# Substitutions in an antibody Fv against a Fis family regulator

The target is a Fis family transcriptional regulator from Psychromonas.

Target sequence: MRKNDKKLDNALRQTLTEVCEFALDHCEGYQWISHTVNYNNFPQSLRITCMFKDQQSADNEAQQGQLLQMIVNRLNSLSIQLKKPKQQICFESE

Starting Fv, with VH and VL each numbered sequentially: VH: QVQLQESGPGLVKPSETLSLTCSVSGASASRMYVIWIRQPAGKGLEWIGRFDKDGTTAYNPSLRSRVTMSVDTSKNQFSLKLTSVTAADTAVYYCARFIRYESDPPIILYWGQGTLVTVSS VL: DIQMTQSPATLSASVGDRVSITCRASQSISSYLAWYQQKPGKAPKLLIYKASYLQSGVPSRFSGSGSGSEFTLTISSLQPDDFAIYYCQQDYSLPWTFGQGTKVEIK

Folding the sequences together gives this model.
């Protein structure tokens, strides 16, 4: 991983850790968050996964949209604008 | 603004049960991952156990026969009980909130201030 | 249980020095290692997680490196606020275990 990509990846993790705190307090069934990214195709390749205890909880949050909007707002503060946020931010179950 | 605050007896006699509480403010205890860690004077840190959001517990094998963790959601409190204590159980006891980024490694974000428990006759 | 061994036990240094603390695991833990700072009478504070990721609010003079069984915490230019005890911790497997600590003190 290149030096600049590592700095960006660290900033993403720091920002998404704050999202984890929000999700724990506001999102029923929330478990954890992760991301995958290819920095040669950024930000189009960025995928953020929000993991939930069961699929019903994941679907409920996907419908409500509060966590999706929170993530979009936090990424915008890093000057990261997702073109297809509903495709790039996924709500799944374990 | 989640805050964790330990409280306990201060002094416990040998062979008795140590009981601690961790009071949570700013969040519901039912939505938290909590761990208990202790630190004997002048020594390192020892993980006691973990309480997951679903009520699942994992205990340090060295303490498992003597330790119980629980939550009282109506009081917004976590509890730790350690039975049959000896002088070796004298330590500062911490509760802490952790989060998970990815399926593994947890991140311990907030520690309580700790409460000293002394085991002495 | 995975044993975590830190070196040195005590490190005497001056403000402005570059210092490094080593942590060795008794088996491979991949990159599942955290570093904490603890000052007298206070709870530990997370500095680094997953070997090299800086926790929010931690000064950039702190950095972590390593994988497998050997890890290093580096402070590039020691400041007065950095005199403390440092602990490594593995979170690869239960039970989570900590190193015995490294005291960084004024020379």
């Amino acid at each position: 991983m290149r030096k600049n990509d590592k700095k960006l990846d660290n900033a993403l993790r720091q920002t998404l850790t704050e999202v984890c705190e929000f999700a724990l307090d506001h999102c029923e069934g929330y478990q954890w968050i992760s991301h995958t990214v290819n920095y040669n195709n950024f930000p189009q390749s960025l995928r953020i996964t929000c993991m939930f205890k069961d699929q019903q909880s994941a679907d409920n949050e996907a419908q409500q949209g509060q966590l999706l909007q929170m993530i979009v707002n936090r990424l915008n503060s890093l000057s990261i604008q997702l073109k297809k946020p509903k495709q790039q931010i996924c709500f799944e179950s374990e | 603004q989640v805050q964790l605050q330990e409280s306990g007896p201060g002094l416990v006699k040998p062979s008795e049960t140590l009981s601690l509480t961790c009071s949570v403010s700013g969040a519901s205890a039912s939505r938290m991952y909590v761990i208990w860690i202790r630190q004997p004077a002048g020594k390192g840190l020892e993980w006691i156990g973990r309480f997951d959001k679903d009520g699942t517990t994992a205990y340090n094998p060295s303490l498992r026969s003597r330790v119980t963790m629980s939550v009282d959601t109506s009081k917004n409190q976590f509890s730790l009980k350690l039975t049959s204590v000896t002088a070796a159980d004298t330590a500062v006891y911490y509760c802490a909130r952790f989060i998970r980024y990815e399926s593994d490694p947890p991140i311990i974000l907030y520690w309580g201030q700790g409460t000293l428990v002394t085991v002495s006759s | 249980d995975i044993q975590m061994t830190q070196s040195p036990a005590t490190l005497s240094a001056s403000v402005g020095d570059r210092v490094s603390i080593t942590c060795r695991a008794s088996q491979s833990i991949s990159s599942y290692l955290a570093w904490y700072q603890q000052k007298p009478g206070k709870a530990p504070k997370l500095l680094i997680y997953k070997a090299s990721y800086l926790q929010s609010g931690v000064p950039s003079r702190f950095s972590g490196s390593g994988s497998g069984s050997e890890f290093t915490l580096t402070i590039s230019s020691l400041q007065p606020d950095d005199f403390a005890i440092y602990y490594c911790q593995q979170d690869y497997s239960l039970p989570w275990t900590f190193g015995q600590g490294t005291k960084v003190e004024i020379k």

Every effect on binding described here is a prediction, judged from how a computational model rates the interface, and the structures too are computed rather than measured.

## VL L54→F

Putting phenylalanine at VL 54, in CDR-L2, leaves predicted affinity about where it was. The leucine hydrogen-bonds to target N10 and Q14 through its backbone, which a different side chain can leave intact. Phenylalanine keeps these bonds and also rests against N10, but the added contact brings no clear benefit. The starting design remains the parent.

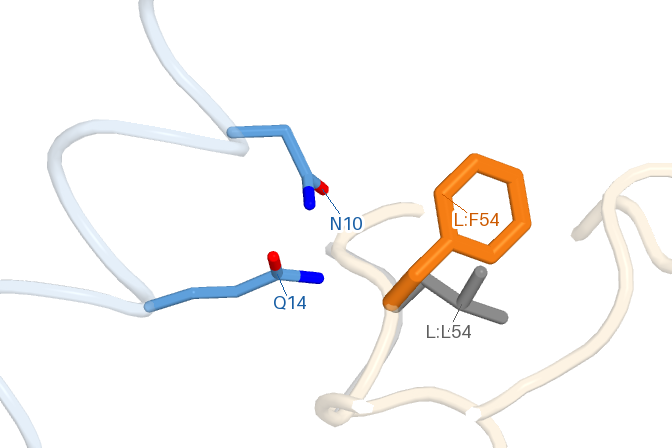
VL L54→F beside target N10 and Q14, with the old side chain in gray, the new one in orange and target residues in blue. These views use one predicted model apiece and draw its polar contacts as dashes; some don't hold up in repeat predictions, and the text doesn't count them.

## VL L54→H

With histidine at the same position, predicted affinity again holds steady. The backbone bonds to target N10 and Q14 persist, and the polar ring gains no contact of its own. This suggests that the main chain does the work here. The parent keeps its leucine.

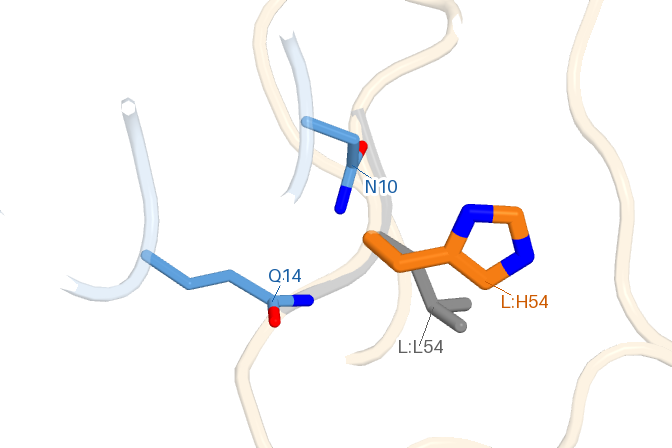
VL L54→H, shown with target N10 and Q14.

## VL Y53→G

Predicted affinity falls sharply when VL Y53 becomes glycine. In the parent, this CDR-L2 tyrosine lies against N10 and R13 on a target helix and hydrogen-bonds to D9 and R13. The mutant cannot be placed reliably on the target, so its contacts are unknown. Losing both ring and hydroxyl probably removes an anchor, and glycine may also loosen the loop. Tyrosine stays.

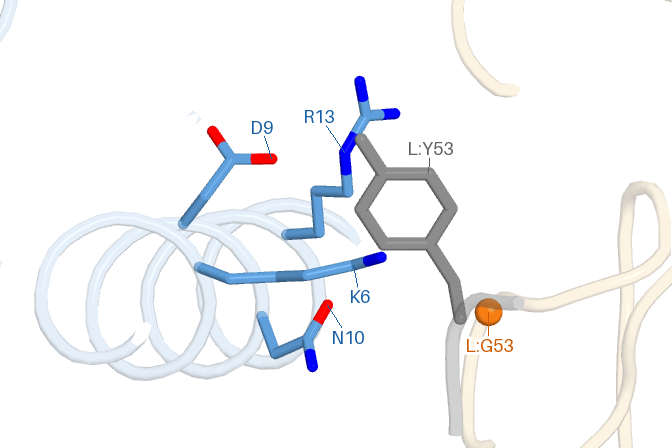
VL Y53→G with target K6, D9, N10 and R13.

## VL S56→K

Predicted affinity rises when VL S56 becomes lysine. The short CDR-L2 serine only grazes target Q14 and E18, whereas lysine is long enough to lie along E18 and form a salt bridge with it. Pairing with this acidic helix residue is the likely source of the gain. The mutant becomes the parent.

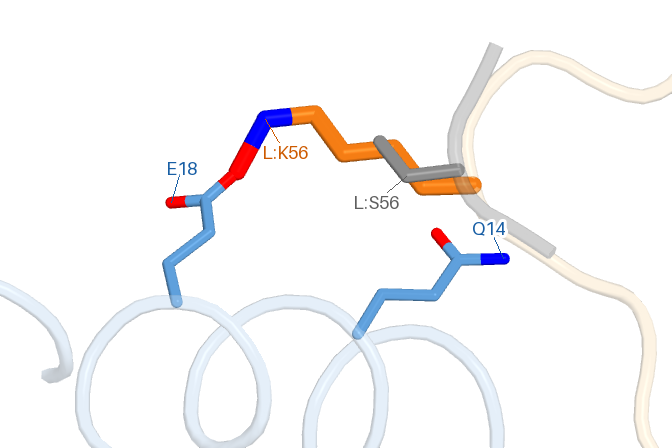
VL S56→K near target Q14 and E18.

## VL L54→M

Methionine at VL 54 makes no appreciable difference to predicted affinity. In the new parent, the leucine backbone bonds only to target Q14, and the mutant recovers the bond to N10. Like the ring-bearing replacements, this flexible side chain seems to matter little, and it is not carried forward.

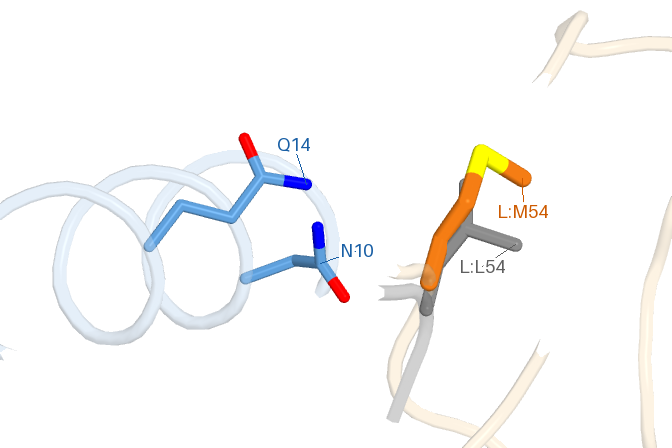
VL L54→M alongside target N10 and Q14.

## VH Y101→F

Changing VH Y101 to phenylalanine lowers predicted affinity. This CDR-H3 tyrosine sits between the target's helix residues R13 and L16 and its strand residues I33 and H35, hydrogen-bonding to H35. Phenylalanine still touches R13, L16 and I33 and now reaches C20, but it loses H35 entirely.

Nearby, VH R100 loses contact with target W32, while VH D104 gains a salt bridge to target R13. The missing hydroxyl probably helps seat the ring, and the parent retains tyrosine.

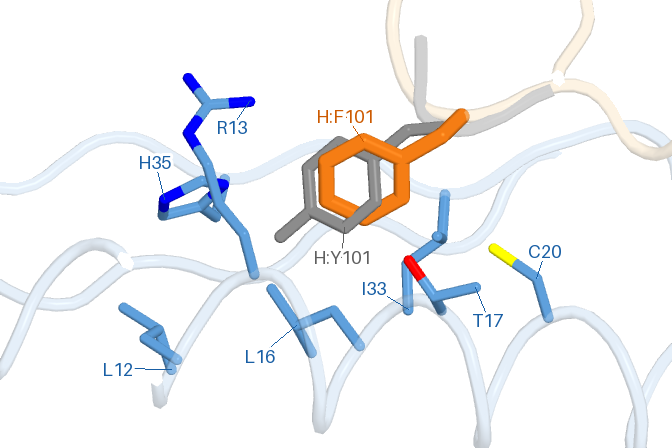
VH Y101→F among target residues including R13, L16, C20, I33 and H35.

## VH P105→E

Glutamate in place of VH P105 raises predicted affinity. The CDR-H3 proline has no lasting contact with the target, while glutamate forms a salt bridge with target R13. VH E102 gives up its own bridge to that arginine, and VL Y53 gains packing against target D9.

R13 has therefore changed partners. Position 105 may present the charge at a better angle, or removing proline may let the loop settle. This mutant is the new parent.

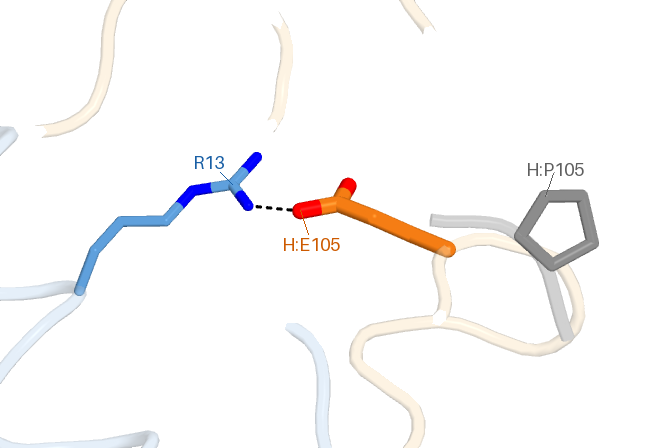
VH P105→E next to target R13.

## VH L109→N

Predicted affinity is essentially unchanged by asparagine at VH 109, in CDR-H3. Leucine's packing against target T17 and E21 gives way to a hydrogen bond with E21, which VH I99 now also touches. Meanwhile, VL S52 loses its bond to target K6, and VL Y53 its packing on target D9. Gains and losses appear to cancel, so leucine stays.

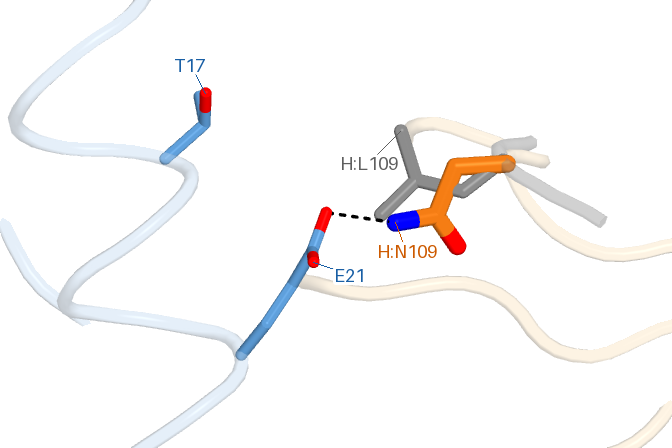
VH L109→N with target T17 and E21.

## VH E102→G

When VH E102 is cut back to glycine, predicted affinity rises. The glutamate, no longer paired with target R13, rests against S34 and makes a backbone-to-backbone hydrogen bond with I33 on the target's strand. Glycine keeps that bond and drops the S34 contact, and VL Y53 gains contact with target K6.

Having no side chain plausibly lets CDR-H3 fit the strand with less strain. The substitution joins the parent.

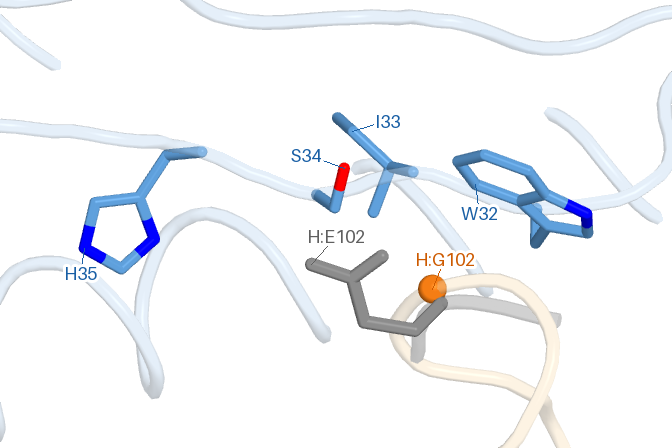
VH E102→G beside target W32, I33, S34 and H35.

## VH I99→E

Glutamate at VH 99 brings a fall in predicted affinity. The CDR-H3 isoleucine covers target T17, C20 and L24, a largely nonpolar stretch of helix. Glutamate still touches C20 but leaves T17 and L24, coming up against target E21 instead. Lost hydrophobic packing and repulsion between the carboxylates probably both contribute. The parent keeps isoleucine.

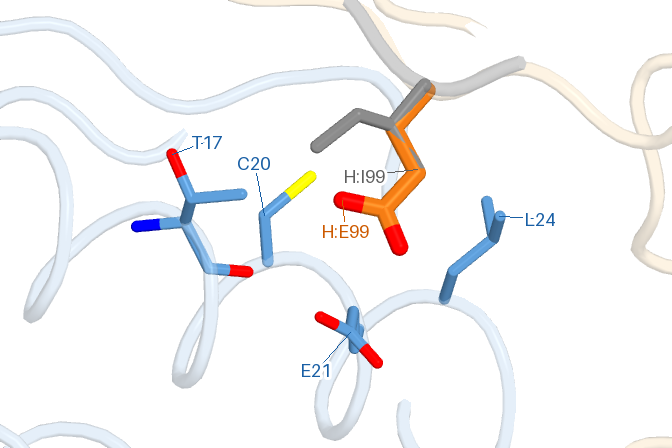
VH I99→E with target T17, C20, E21 and L24.

## VH M32→F

Swapping VH M32 for phenylalanine barely moves predicted affinity. Neither residue makes a persistent target contact from this CDR-H1 position. Elsewhere, VH L109 picks up target T17 and VL Y53 lets go of target K6, with no evident net effect. The substitution is set aside.

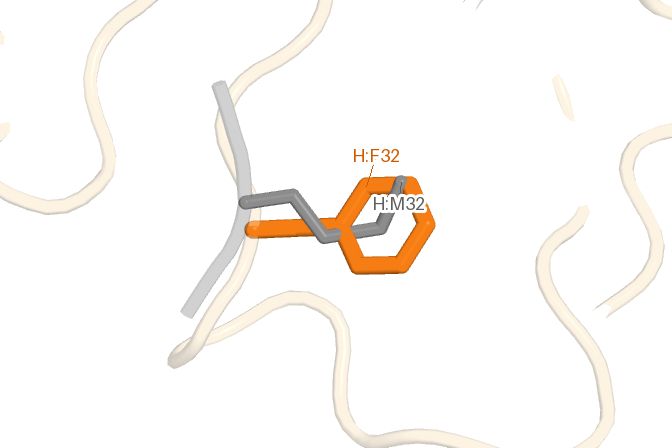
VH M32→F, with no target residue near enough to draw.

## VH G102→D

Predicted affinity drops with aspartate at VH 102. The backbone bond to target I33 survives, but the side chain meets target S34 and VL Y53 loses its contact with target K6. This closely recreates the arrangement seen with glutamate, suggesting that even a shorter acidic side chain fits poorly beside the strand. Glycine is retained.

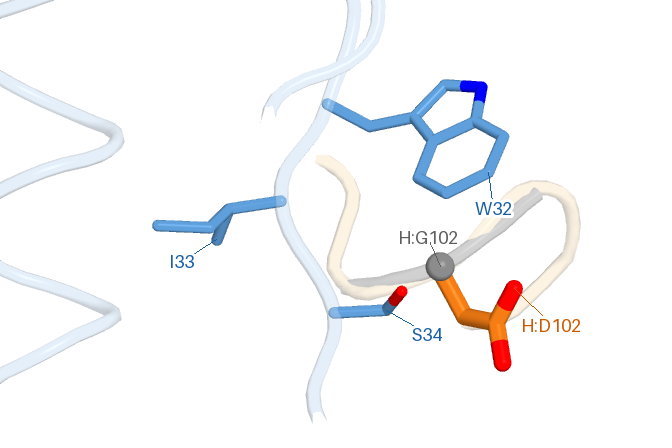
VH G102→D near target W32, I33 and S34.

## VH V34→W

Tryptophan at VH 34 leaves predicted affinity level with the parent's. Although much larger than valine, it likewise makes no stable contact with the target. This CDR-H1 position appears to lie outside the binding surface, and valine stays.

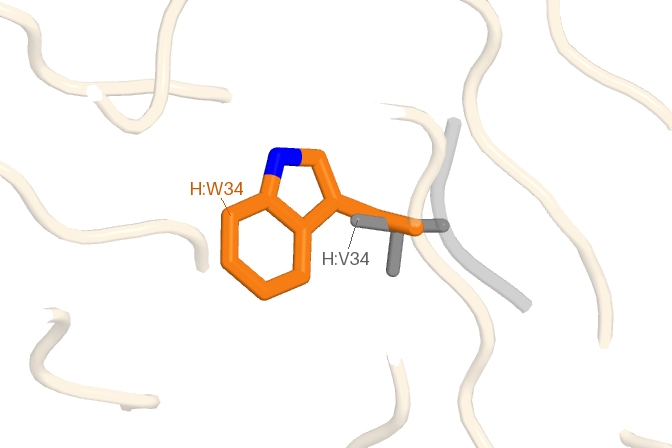
VH V34→W, with no target residue within drawing distance.

## VL S52→K

Lysine at VL 52, in CDR-L2, has little effect on predicted affinity. Serine hydrogen-bonds to target K6, whereas lysine only brushes D9 and N10. VL Y53 also loses target K6, VH Y33 loses its bond to target Q31, and VH Y101 trades target I33 for C20. The contacts do not explain why these losses cost so little. The parent is unchanged.

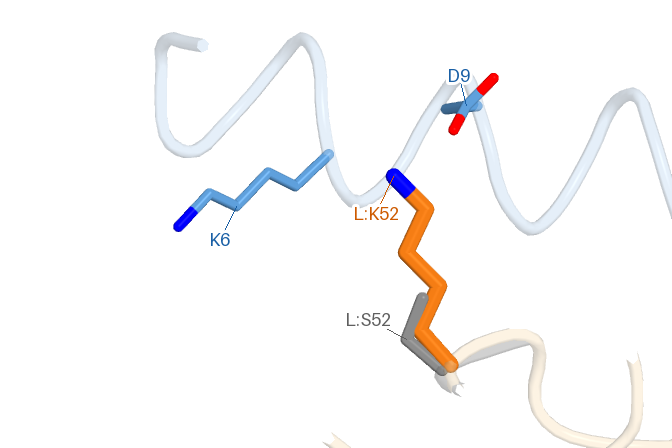
VL S52→K alongside target K6 and D9.

## VH Y101→G

Reducing VH Y101 to glycine causes a steep fall in predicted affinity. In the current parent, tyrosine touches target R13, L16, T17, I33, S34 and H35 and hydrogen-bonds to H35. Glycine scarcely reaches T17 and I33.

The loop also rearranges. The backbone bond to target I33 passes from VH G102 to VH D104, and G102 bonds to target T17, which VH I99 no longer touches. The ring thus seems both to fill the space between helix and strand and to hold CDR-H3 in register. Tyrosine remains.

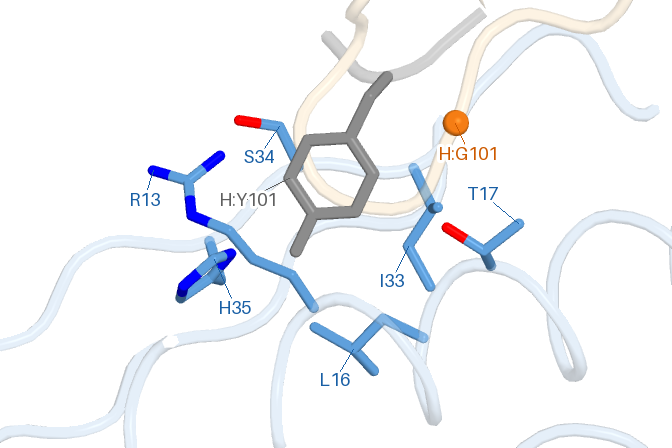
VH Y101→G among target R13, L16, T17, I33, S34 and H35.

## VH G102→L

With leucine at VH 102, predicted affinity falls a long way. Leucine presses against target S34, and the backbone bond to I33, present with glycine, aspartate and glutamate, disappears. Since leucine is uncharged, crowding is a better common explanation than charge for the results here, with its branched bulk probably pushing the loop off the strand. The parent keeps glycine.

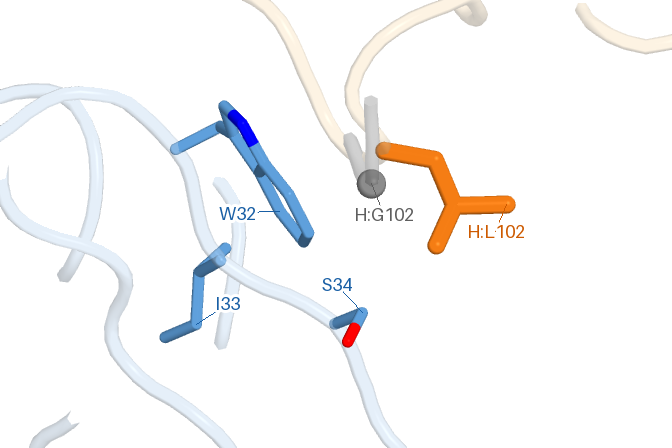
VH G102→L beside target W32, I33 and S34.

## VL S56→K / VH P105→E / VH E102→G

The best design carries VL S56→K / VH P105→E / VH E102→G. Its predicted affinity is far above that of the starting Fv, and its interface is modelled with confidence.

Final sequence: VH: QVQLQESGPGLVKPSETLSLTCSVSGASASRMYVIWIRQPAGKGLEWIGRFDKDGTTAYNPSLRSRVTMSVDTSKNQFSLKLTSVTAADTAVYYCARFIRYGSDEPIILYWGQGTLVTVSS VL: DIQMTQSPATLSASVGDRVSITCRASQSISSYLAWYQQKPGKAPKLLIYKASYLQKGVPSRFSGSGSGSEFTLTISSLQPDDFAIYYCQQDYSLPWTFGQGTKVEIK

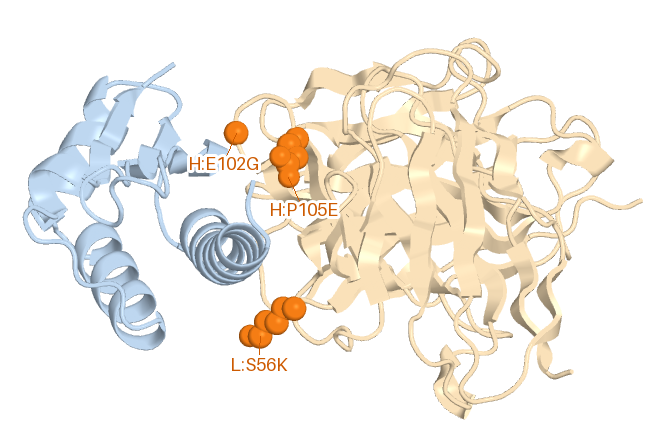
The whole final complex, with the target in pale blue, the binder in pale orange and the side chains changed from the start as orange spheres.

## What this target wants from a binder

The predictions favor tyrosine anchors at VH 101 and VL 53. The first lies between the target's helix and strand, where even phenylalanine falls short, apparently for want of the bond to target H35. The second covers the target helix from K6 to R13. Glycine at either position is very costly.

Around these anchors, the models prefer hydrophobic isoleucine at VH 99, against target T17, C20 and L24, and glycine at VH 102, whose backbone pairs with target I33. They also reward complementary charges, with glutamate at VH 105 for target R13 and lysine at VL 56 for target E18. Salt bridges from VH R31 to target E28 and from VH R97 to target D25 fit that pattern, though no mutant tests them.

The predictions argue against an acid at VH 99, close to target E21, and against side-chain bulk at VH 102. The substitutions tried at VL 52 and 54 and at VH 32, 34 and 109 are tolerated but offer no clear gain in predicted affinity.